# Variants of a minibinder against an N-acetyltransferase domain-containing protein

Target, N-acetyltransferase domain-containing protein: MIKLEILNLNSDELKIFKKDMREAFQKGAESEFENLDFEILPEEDINKSLETKGAIAYKAVMNNEIVGGAIVVIDELTQHNHLDFLYVKYSIQGKGIGKFIWSEIEKKHPNTKVWETVIPYFEKRNIHFYVNLCKFSIVEFFYPSHEEENILNDMMGNGYLFRFEKVIKR

Starting binder: DDDDVFQIRIVILYPSGNEEITFLFFLSPDTDEIEIILRNPPAEDGLDLFTGFVDVTLYRNGVPVHSERVFQDNGEPVRVRLPFN

Computed backbone of the complex, before any changes:
């Protein structure tokens, strides 16, 4: 029913993929903070991720519709691999699609020694997702050197970040 | 145990006022501790790094089981070990 496929970056689907990813992150942050006038995930950040050596974009397809996706970065030499972004289309959340996407990514990269991801503190549902459902470990916590006057910008990922690791046992 | 709920509370003692971060998690029975590295993100403009105290408390089912105050000297990473017992 749901399939995980490589996203063709030269297709019209890339625009939809980016739009839905940005919306999912923005709506997620809006559930935590009212009256956001700050863009949580600028398109430039997605583009930089896609341009990284070893980047692979995956789309999750259900009924010929993209319902979510991810961008991973594979280091073929070290197999210390990174999950840059994972999203589920905002309108379709709550159906286990996120866990399906992650499980399929692990299957598609069985040589991985370590998976790594970094998320902002304020995304509490993502902490539950990665730690409790996907079994990542919390390994680093980043925080700003100085408290900024606009604390919301700091909390939205400018300075309050967790780094998670999942060490793959053989 | 397998049903235990853990919470980590981090309090950063900024000169302007404390900032508190908390989150909940469940742990695999295979782990006896969590190790967290406290770090400042890279600064583009060469601003002073954090010097000050950070309080870290681990709760098990709502009860504090480990608490410590660590000192971060000029942004040097600090390793905090949080045992579960």
């Amino acid at each position: 029913m749901i399939k995980l496929e490589i996203l063709n970056l030269n297709s019209d689907e890339l625009k939809i993929f980016k739009k839905d990813m940005r919306e999912a992150f923005q709506k997620g942050a809006e559930s935590e903070f009212e009256n956001l006038d700050f863009e949580i995930l600028p398109e430039e950040d997605i583009n930089k991720s896609l341009e990284t050596k070893g980047a692979i974009a995956y789309k999750a397809v259900m009924n010929n519709e993209i319902v979510g996706g991810a961008i991973v970065v594979i280091d073929e030499l070290t197999q210390h691999n990174h999950l840059d972004f994972l999203y589920v289309k905002y309108s379709i959340q709550g159906k286990g699609i996120g866990k399906f996407i992650w499980s399929e990514i692990e299957k598609k990269h069985p040589n991985t020694k370590v998976w790594e991801t970094v998320i902002p503190y304020f995304e509490k549902r993502n902490i539950h997702f990665y730690v409790n459902l996907c079994k990542f470990s919390i390994v680093e916590f980043f925080y700003p050197s100085h408290e900024e006057e606009n604390i919301l910008n700091d909390m939205m990922g400018n300075g309050y970040l967790f780094r998670f690791e999942k060490v793959i046992k053989r | 145990d397998d049903d235990d709920v853990f919470q980590i509370r981090i309090v950063i003692l900024y000169p302007s006022g404390n900032e508190e971060i908390t989150f909940l998690f469940f742990l695999s029975p295979d782990t006896d501790e969590i190790e967290i590295i406290l770090r400042n993100p890279p600064a583009e403009d060469g601003l002073d790094l954090f010097t000050g105290f950070v309080d870290v408390t681990l709760y098990r089912n709502g009860v504090p089981v480990h608490s410590e105050r660590v000192f971060q000297d000029n942004g040097e990473p600090v390793r905090v070990r949080l045992p579960f017992n």

All structures and effects on binding were computed, and none was tested by experiment.

Variant 1. The predicted effect of I12L/N40H was, in a word, worse. Binder Ile12 had rested against target Tyr143, while binder loop residue Asn40 hydrogen-bonded to that tyrosine's backbone and touched target Ser145. The variant could not be placed reliably on the target, and neither replacement could be blamed alone. The starting binder remained the parent sequence.

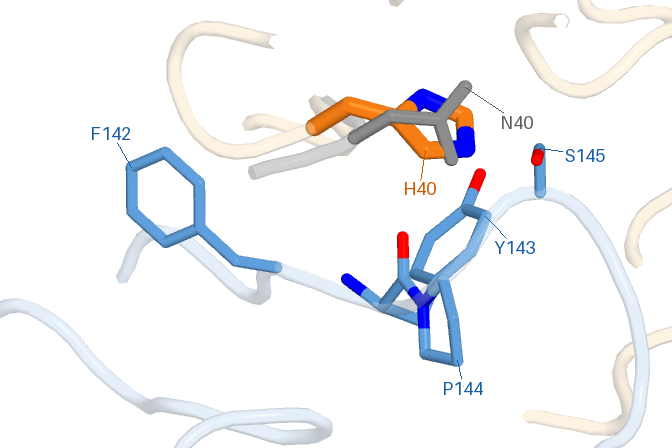
N40H beside target Phe142, Tyr143, Pro144 and Ser145, with the old side chain gray, the new one orange and target residues blue. Here and below, any dashes link polar atoms that lie close in one sampled model; the text counts only contacts that most of the models share.

Variant 2. Under S16N/E19N/Q72H, the modeled interface became neither stronger nor weaker. Binder Asn19 removed a negative charge near target Glu147 and hydrogen-bonded to target Tyr160, but binder Asn16 lost the serine's hydrogen bond to Glu147. Binder His72 kept a hydrogen bond to target Tyr143 and added packing. Gains and losses may have canceled, and the parent sequence was kept.

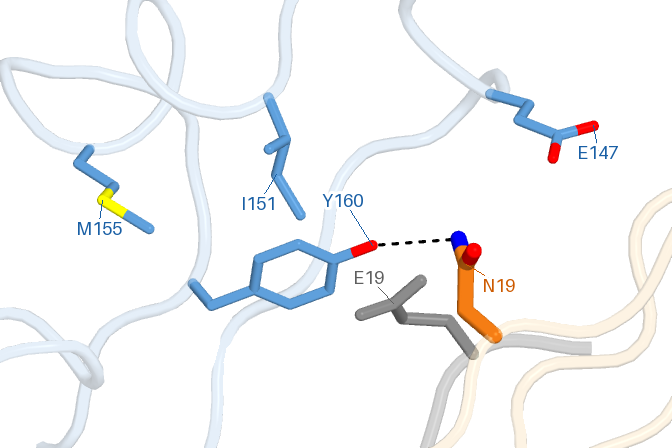
E19N with target Glu147, Ile151, Met155 and Tyr160.

Variant 3. In the model, Y14G/S16D/R39E appeared to leave the binder far worse at binding, with no dependable placement. Binder Arg39 had formed a salt bridge with target Glu140, and binder Ser16 a hydrogen bond with target Glu147, so both new acids probably faced repulsion. Glycine also removed the side chain that had reached target Pro144, His146 and Glu147. Nothing was carried forward.

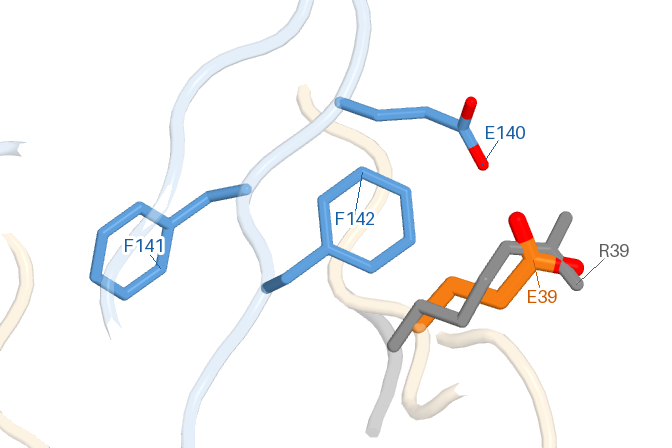
R39E, laid onto the parent's pose, with target Glu140, Phe141 and Phe142.

Variant 4. Next came I10W/Y14I/I37H, which greatly worsened predicted binding and was dropped. Binder Ile10 had touched target Phe141, and binder Ile37, in the third strand, had paired its backbone with target Val139 and Phe141. Tryptophan may have been too bulky and histidine less suited to a strand, while Ile14 lacked the tyrosine's hydroxyl. No trustworthy complex emerged to test these ideas.

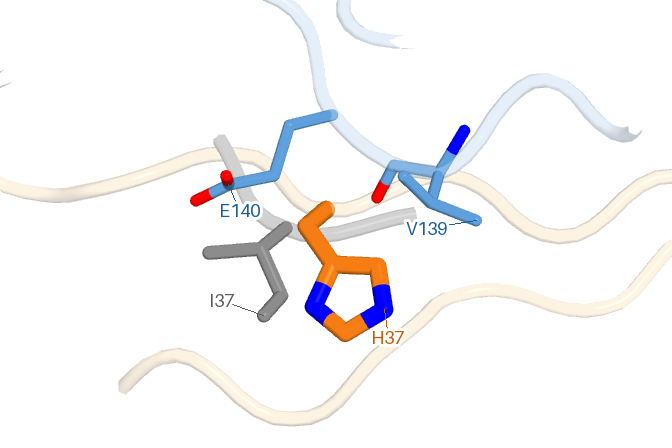
I37H next to target Val139 and Glu140.

Variant 5. With I12K/L38F/F50D, the binder was predicted to bind less avidly, and its position became uncertain. Binder Ile12 and Phe50 had both lain against target Tyr143, and binder Leu38 against target Phe141. Charged groups may have suited this aromatic surface poorly, although the larger ring at binder position 38 could also have contributed. The parent sequence stood.

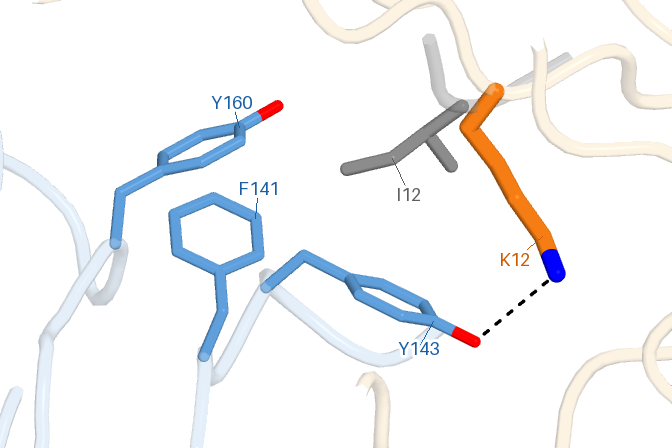
I12K among target Phe141, Tyr143 and Tyr160.

Variant 6. I12E/F23V/L38I was expected to lower affinity sharply and was set aside. Binder Phe23 had occupied a hydrophobic patch of target Ile127, Ile138 and Phe162. The replacements shrank that side chain, put an acid where the binder had met target Tyr143, and altered the branching beside target Phe141. Without a credible bound structure, their effects remained unresolved.

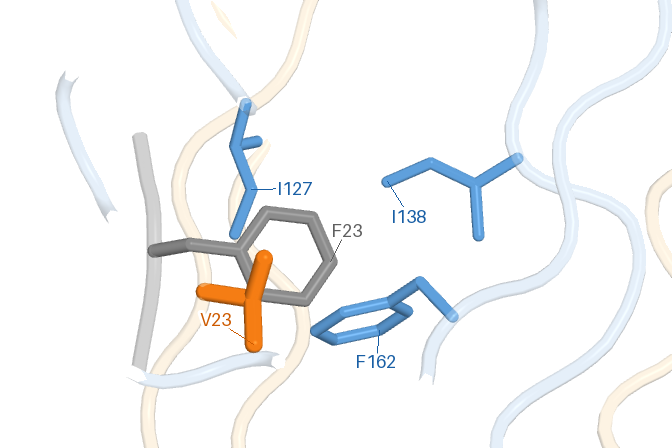
F23V with target Ile127, Ile138 and Phe162.

Variant 7. Summed up briefly, the prediction for F26R/L49D was far worse. Binder Phe26 had met target Asn132 through packing and a backbone hydrogen bond, whereas binder loop residue Leu49 only grazed target Ser145. The variant had no reliable orientation, and these modest contacts did not explain so large a loss. The parent sequence was unchanged.

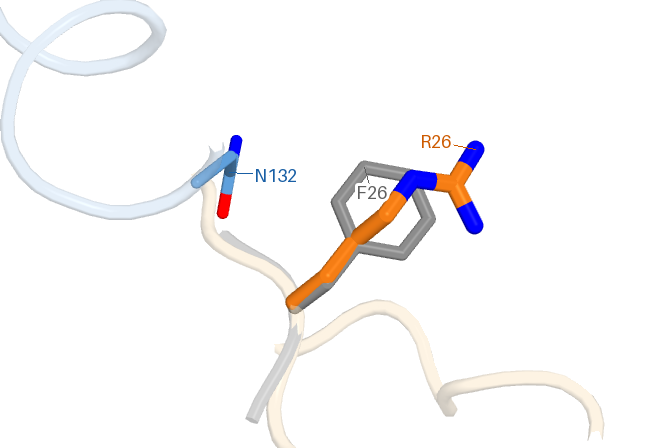
F26R, laid onto the parent's pose, beside target Asn132.

Variant 8. Under F23D/P41F, the computed interface became stronger, and this variant became the parent sequence. The binder shifted on the target. Its Asp23 gave up the hydrophobic patch and made a backbone hydrogen bond to target Tyr121, while its Phe41 kept the proline's contact with target Tyr143 but not Phe142. Binder Thr22 gained target Phe141 and Tyr143, binder Leu24 reached Tyr121, and binder Tyr14 lost its contacts. The benefit may have come from this broader rearrangement.

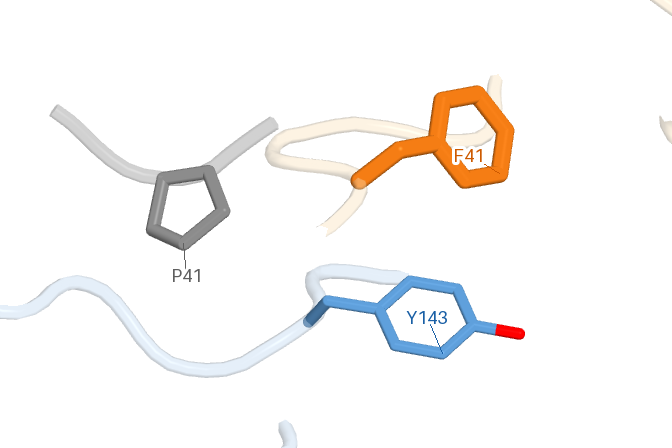
P41F beside target Tyr143, with the old binder laid onto the new pose.

Variant 9. In the model, T22F/L24K appeared to make the binder far better at binding, and both replacements entered the parent sequence. Binder Phe22, in the second strand, traded the threonine's hydrogen bond to target Tyr143 for wider packing among target Tyr121, Phe141 and Tyr160. Binder Lys24 made no lasting contact, where leucine had touched target Tyr121, Phe141 and Phe162. A ring fitting this aromatic cluster was the likelier cause, though it was not tested alone.

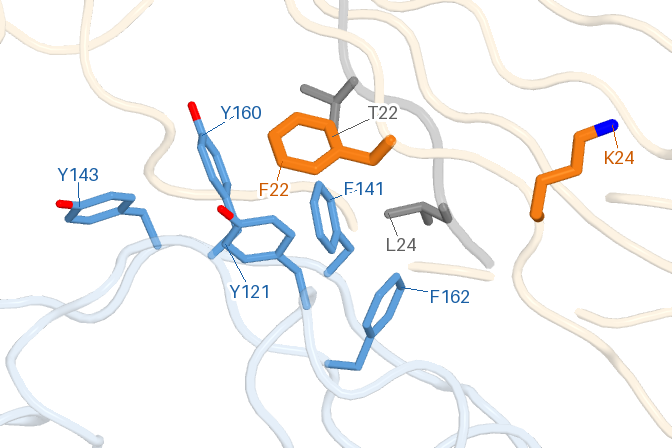
T22F/L24K with target Tyr121, Phe141, Tyr143, Tyr160 and Phe162.

Variant 10. The next pair was L27F/S28V, which greatly worsened predicted binding and was not kept. Binder Leu27 had only brushed target Val131, Asn132 and Ile138, while binder Ser28 sat against Asn132 with a backbone hydrogen bond. Extra bulk and branching may have disturbed this strand-to-loop junction, but the modeled complex was too uncertain to show it.

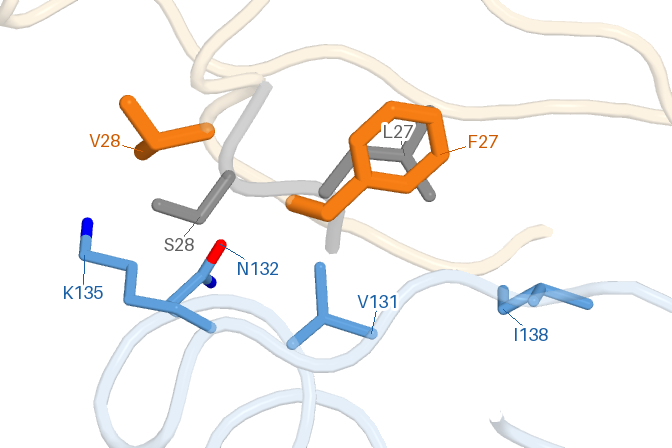
L27F/S28V near target Val131, Asn132, Lys135 and Ile138.

Variant 11. With I8L/K24L, the binder was predicted to bind much as before. Restored binder Leu24 settled against target Ile127, Ile138 and Phe162, and binder Leu27 gained a backbone hydrogen bond to target Asn132. However, binder position 8 lost its faint touch on Ile138, binder Ile10 left Phe162, and binder Phe25 left target Lys124. These exchanges may have balanced, and the parent sequence retained Lys24.

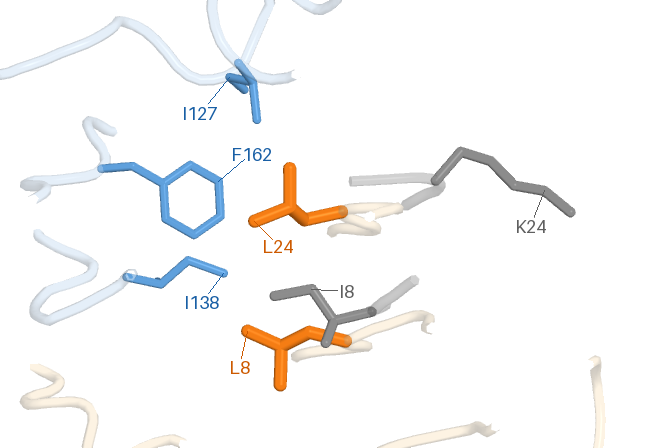
I8L/K24L with target Ile127, Ile138 and Phe162.

Variant 12. F22W/R39Y was expected to lower affinity greatly and gave no convincing complex. Binder Arg39 had formed salt bridges with target Glu140 and Glu148, which neutral tyrosine could not reproduce. Tryptophan may also have overfilled the space that binder Phe22 occupied among target Tyr121, Phe141 and Tyr160. Neither replacement was retained.

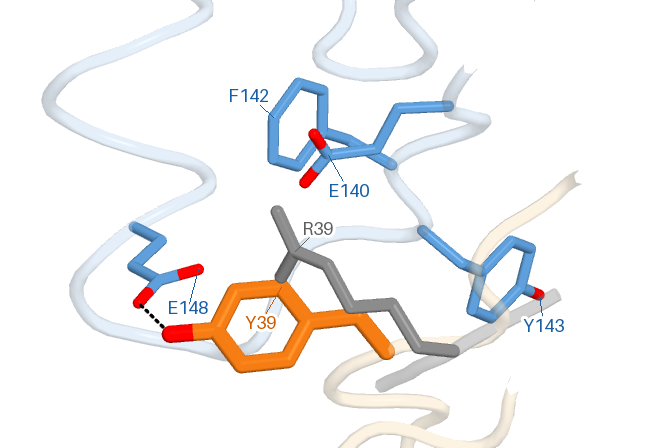
R39Y among target Glu140, Phe142, Tyr143 and Glu148.

Variant 13. For S28D/I36L, the computed verdict was far worse. Binder Asp28 kept the backbone hydrogen bond to target Asn132 and added both a backbone bond and a salt bridge to target Lys135. Binder Leu36 retained target Glu140 but lost Ile138, and contacts elsewhere with target Lys124 and Phe162 disappeared as others formed. This mixed picture did not account for the size of the drop. The parent sequence stayed.

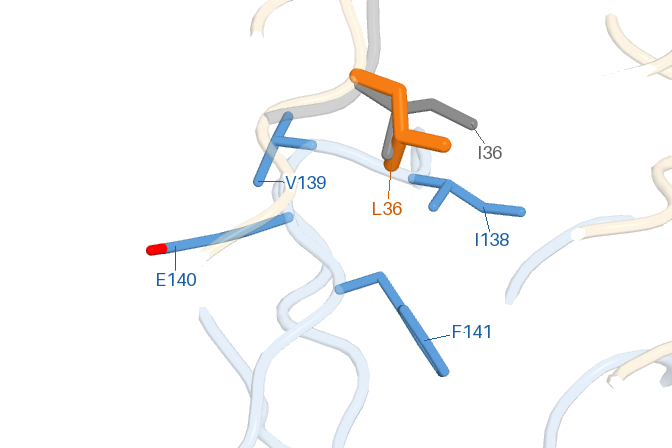
I36L alongside target Ile138, Val139, Glu140 and Phe141.

Variant 14. Under I10F/F25L, the modeled interface became weaker, and the pair was discarded. Binder Phe10 touched target Phe141 and Phe162, just as isoleucine had. Binder Phe25 had covered target Lys124, Ile127 and Phe162, whereas leucine merely skimmed Lys124. Binder Ser28 also lost target Asn132. These losses plausibly outweighed new hydrogen bonds from binder Lys24 to the backbone of target Tyr121 and Glu123.

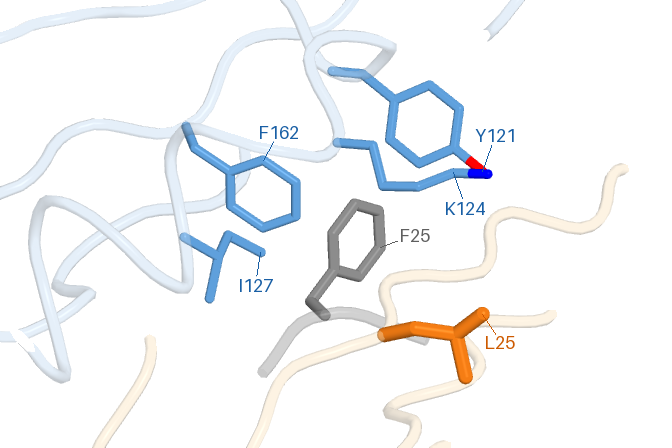
F25L with target Tyr121, Lys124, Ile127 and Phe162.

Variant 15. In the model, K24L/F26V/I36L appeared to leave the binder better at binding, and it became the parent sequence. Binder Leu24, unlike lysine, engaged target Ile138 and Phe162. Binder Val26 nestled against target Val131, where phenylalanine had scarcely reached His128 and Asn132, and binder Phe25 and Leu27 gained backbone hydrogen bonds to Asn132. Binder Leu36 again kept only target Glu140. The smaller valine may have let the strand approach the target helix, but no variant isolated it, and K24L and I36L had each fared differently in other combinations.

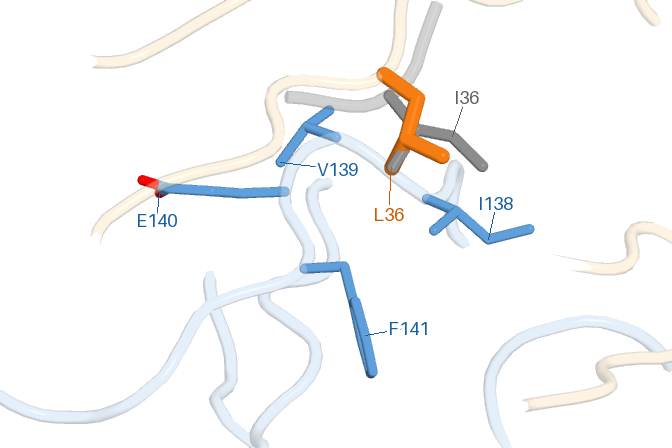
I36L with target Ile138, Val139, Glu140 and Phe141.

Variant 16. Then came L27P/R39M, which worsened predicted binding and was not adopted. Binder Pro27 touched target Val131 and Asn132 but lost the backbone hydrogen bonds to Asn132 and Lys135, perhaps because proline lacks an amide hydrogen and constrains the chain. Neighboring binder Phe25 and Ser28 lost backbone bonds too. Binder Met39 still paired with target Phe141, but forfeited the salt bridges to target Glu140 and Glu148 and the backbone pairing with Tyr143.

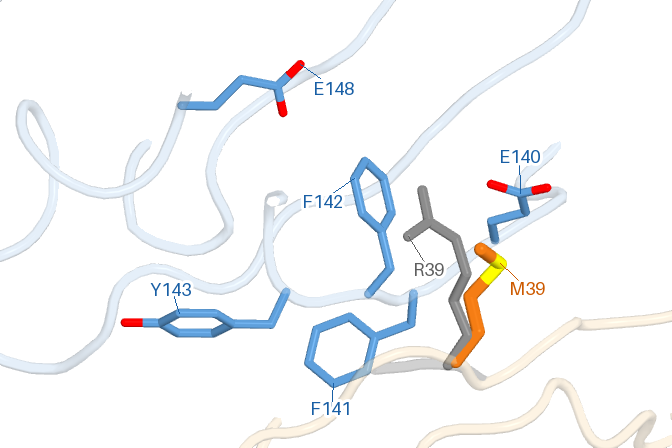
R39M with target Glu140, Phe141, Phe142, Tyr143 and Glu148.

The best design was variant 15, which was predicted to bind far better than the start. It carried T22F/F23D/F26V/I36L/P41F, with binder position 24 back at its starting leucine.

Final binder: DDDDVFQIRIVILYPSGNEEIFDLFVLSPDTDEIELILRNFPAEDGLDLFTGFVDVTLYRNGVPVHSERVFQDNGEPVRVRLPFN

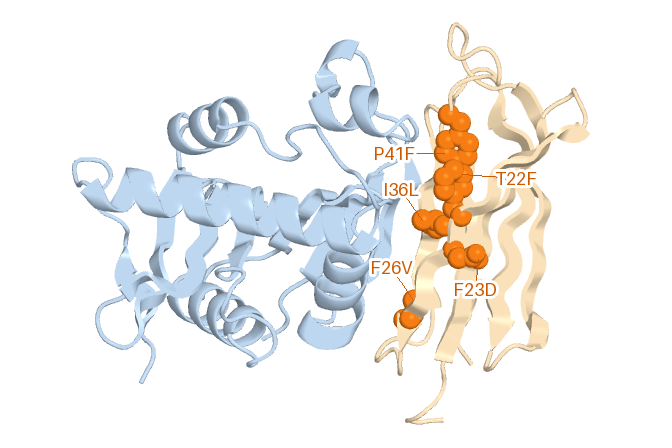
The final complex, with the target pale blue, the binder pale orange and side chains that differ from the start as orange spheres.

The predictions favored a binder that paired a strand with the target's own, through backbone hydrogen bonds from binder Ile37 and Arg39 to target Val139, Phe141 and Tyr143. A long, positive side chain at binder position 39 suited target Glu140 and Glu148. Every variant that replaced this arginine fared worse, though always alongside other replacements.

Beside that strand, the favored design covered the target's aromatic and aliphatic surface. Binder Phe22 sat among target Tyr121, Phe141 and Tyr160, supported by hydrophobic binder Ile10, Ile12, Leu38 and Phe41, while binder Leu24 covered target Ile138 and Phe162. Compact binder Val26 met target Val131. Binder positions 23, 25, 27 and 28 contributed backbone hydrogen bonds to target Tyr121, Asn132 and Lys135, so they appeared to need side chains that preserved the chain's shape.

The predictions argued against acids facing the target's glutamates, charges at binder position 12, tryptophan at 10 or 22, and proline or added bulk at 27. Because replacements always came in groups, each of these cautions remained an inference.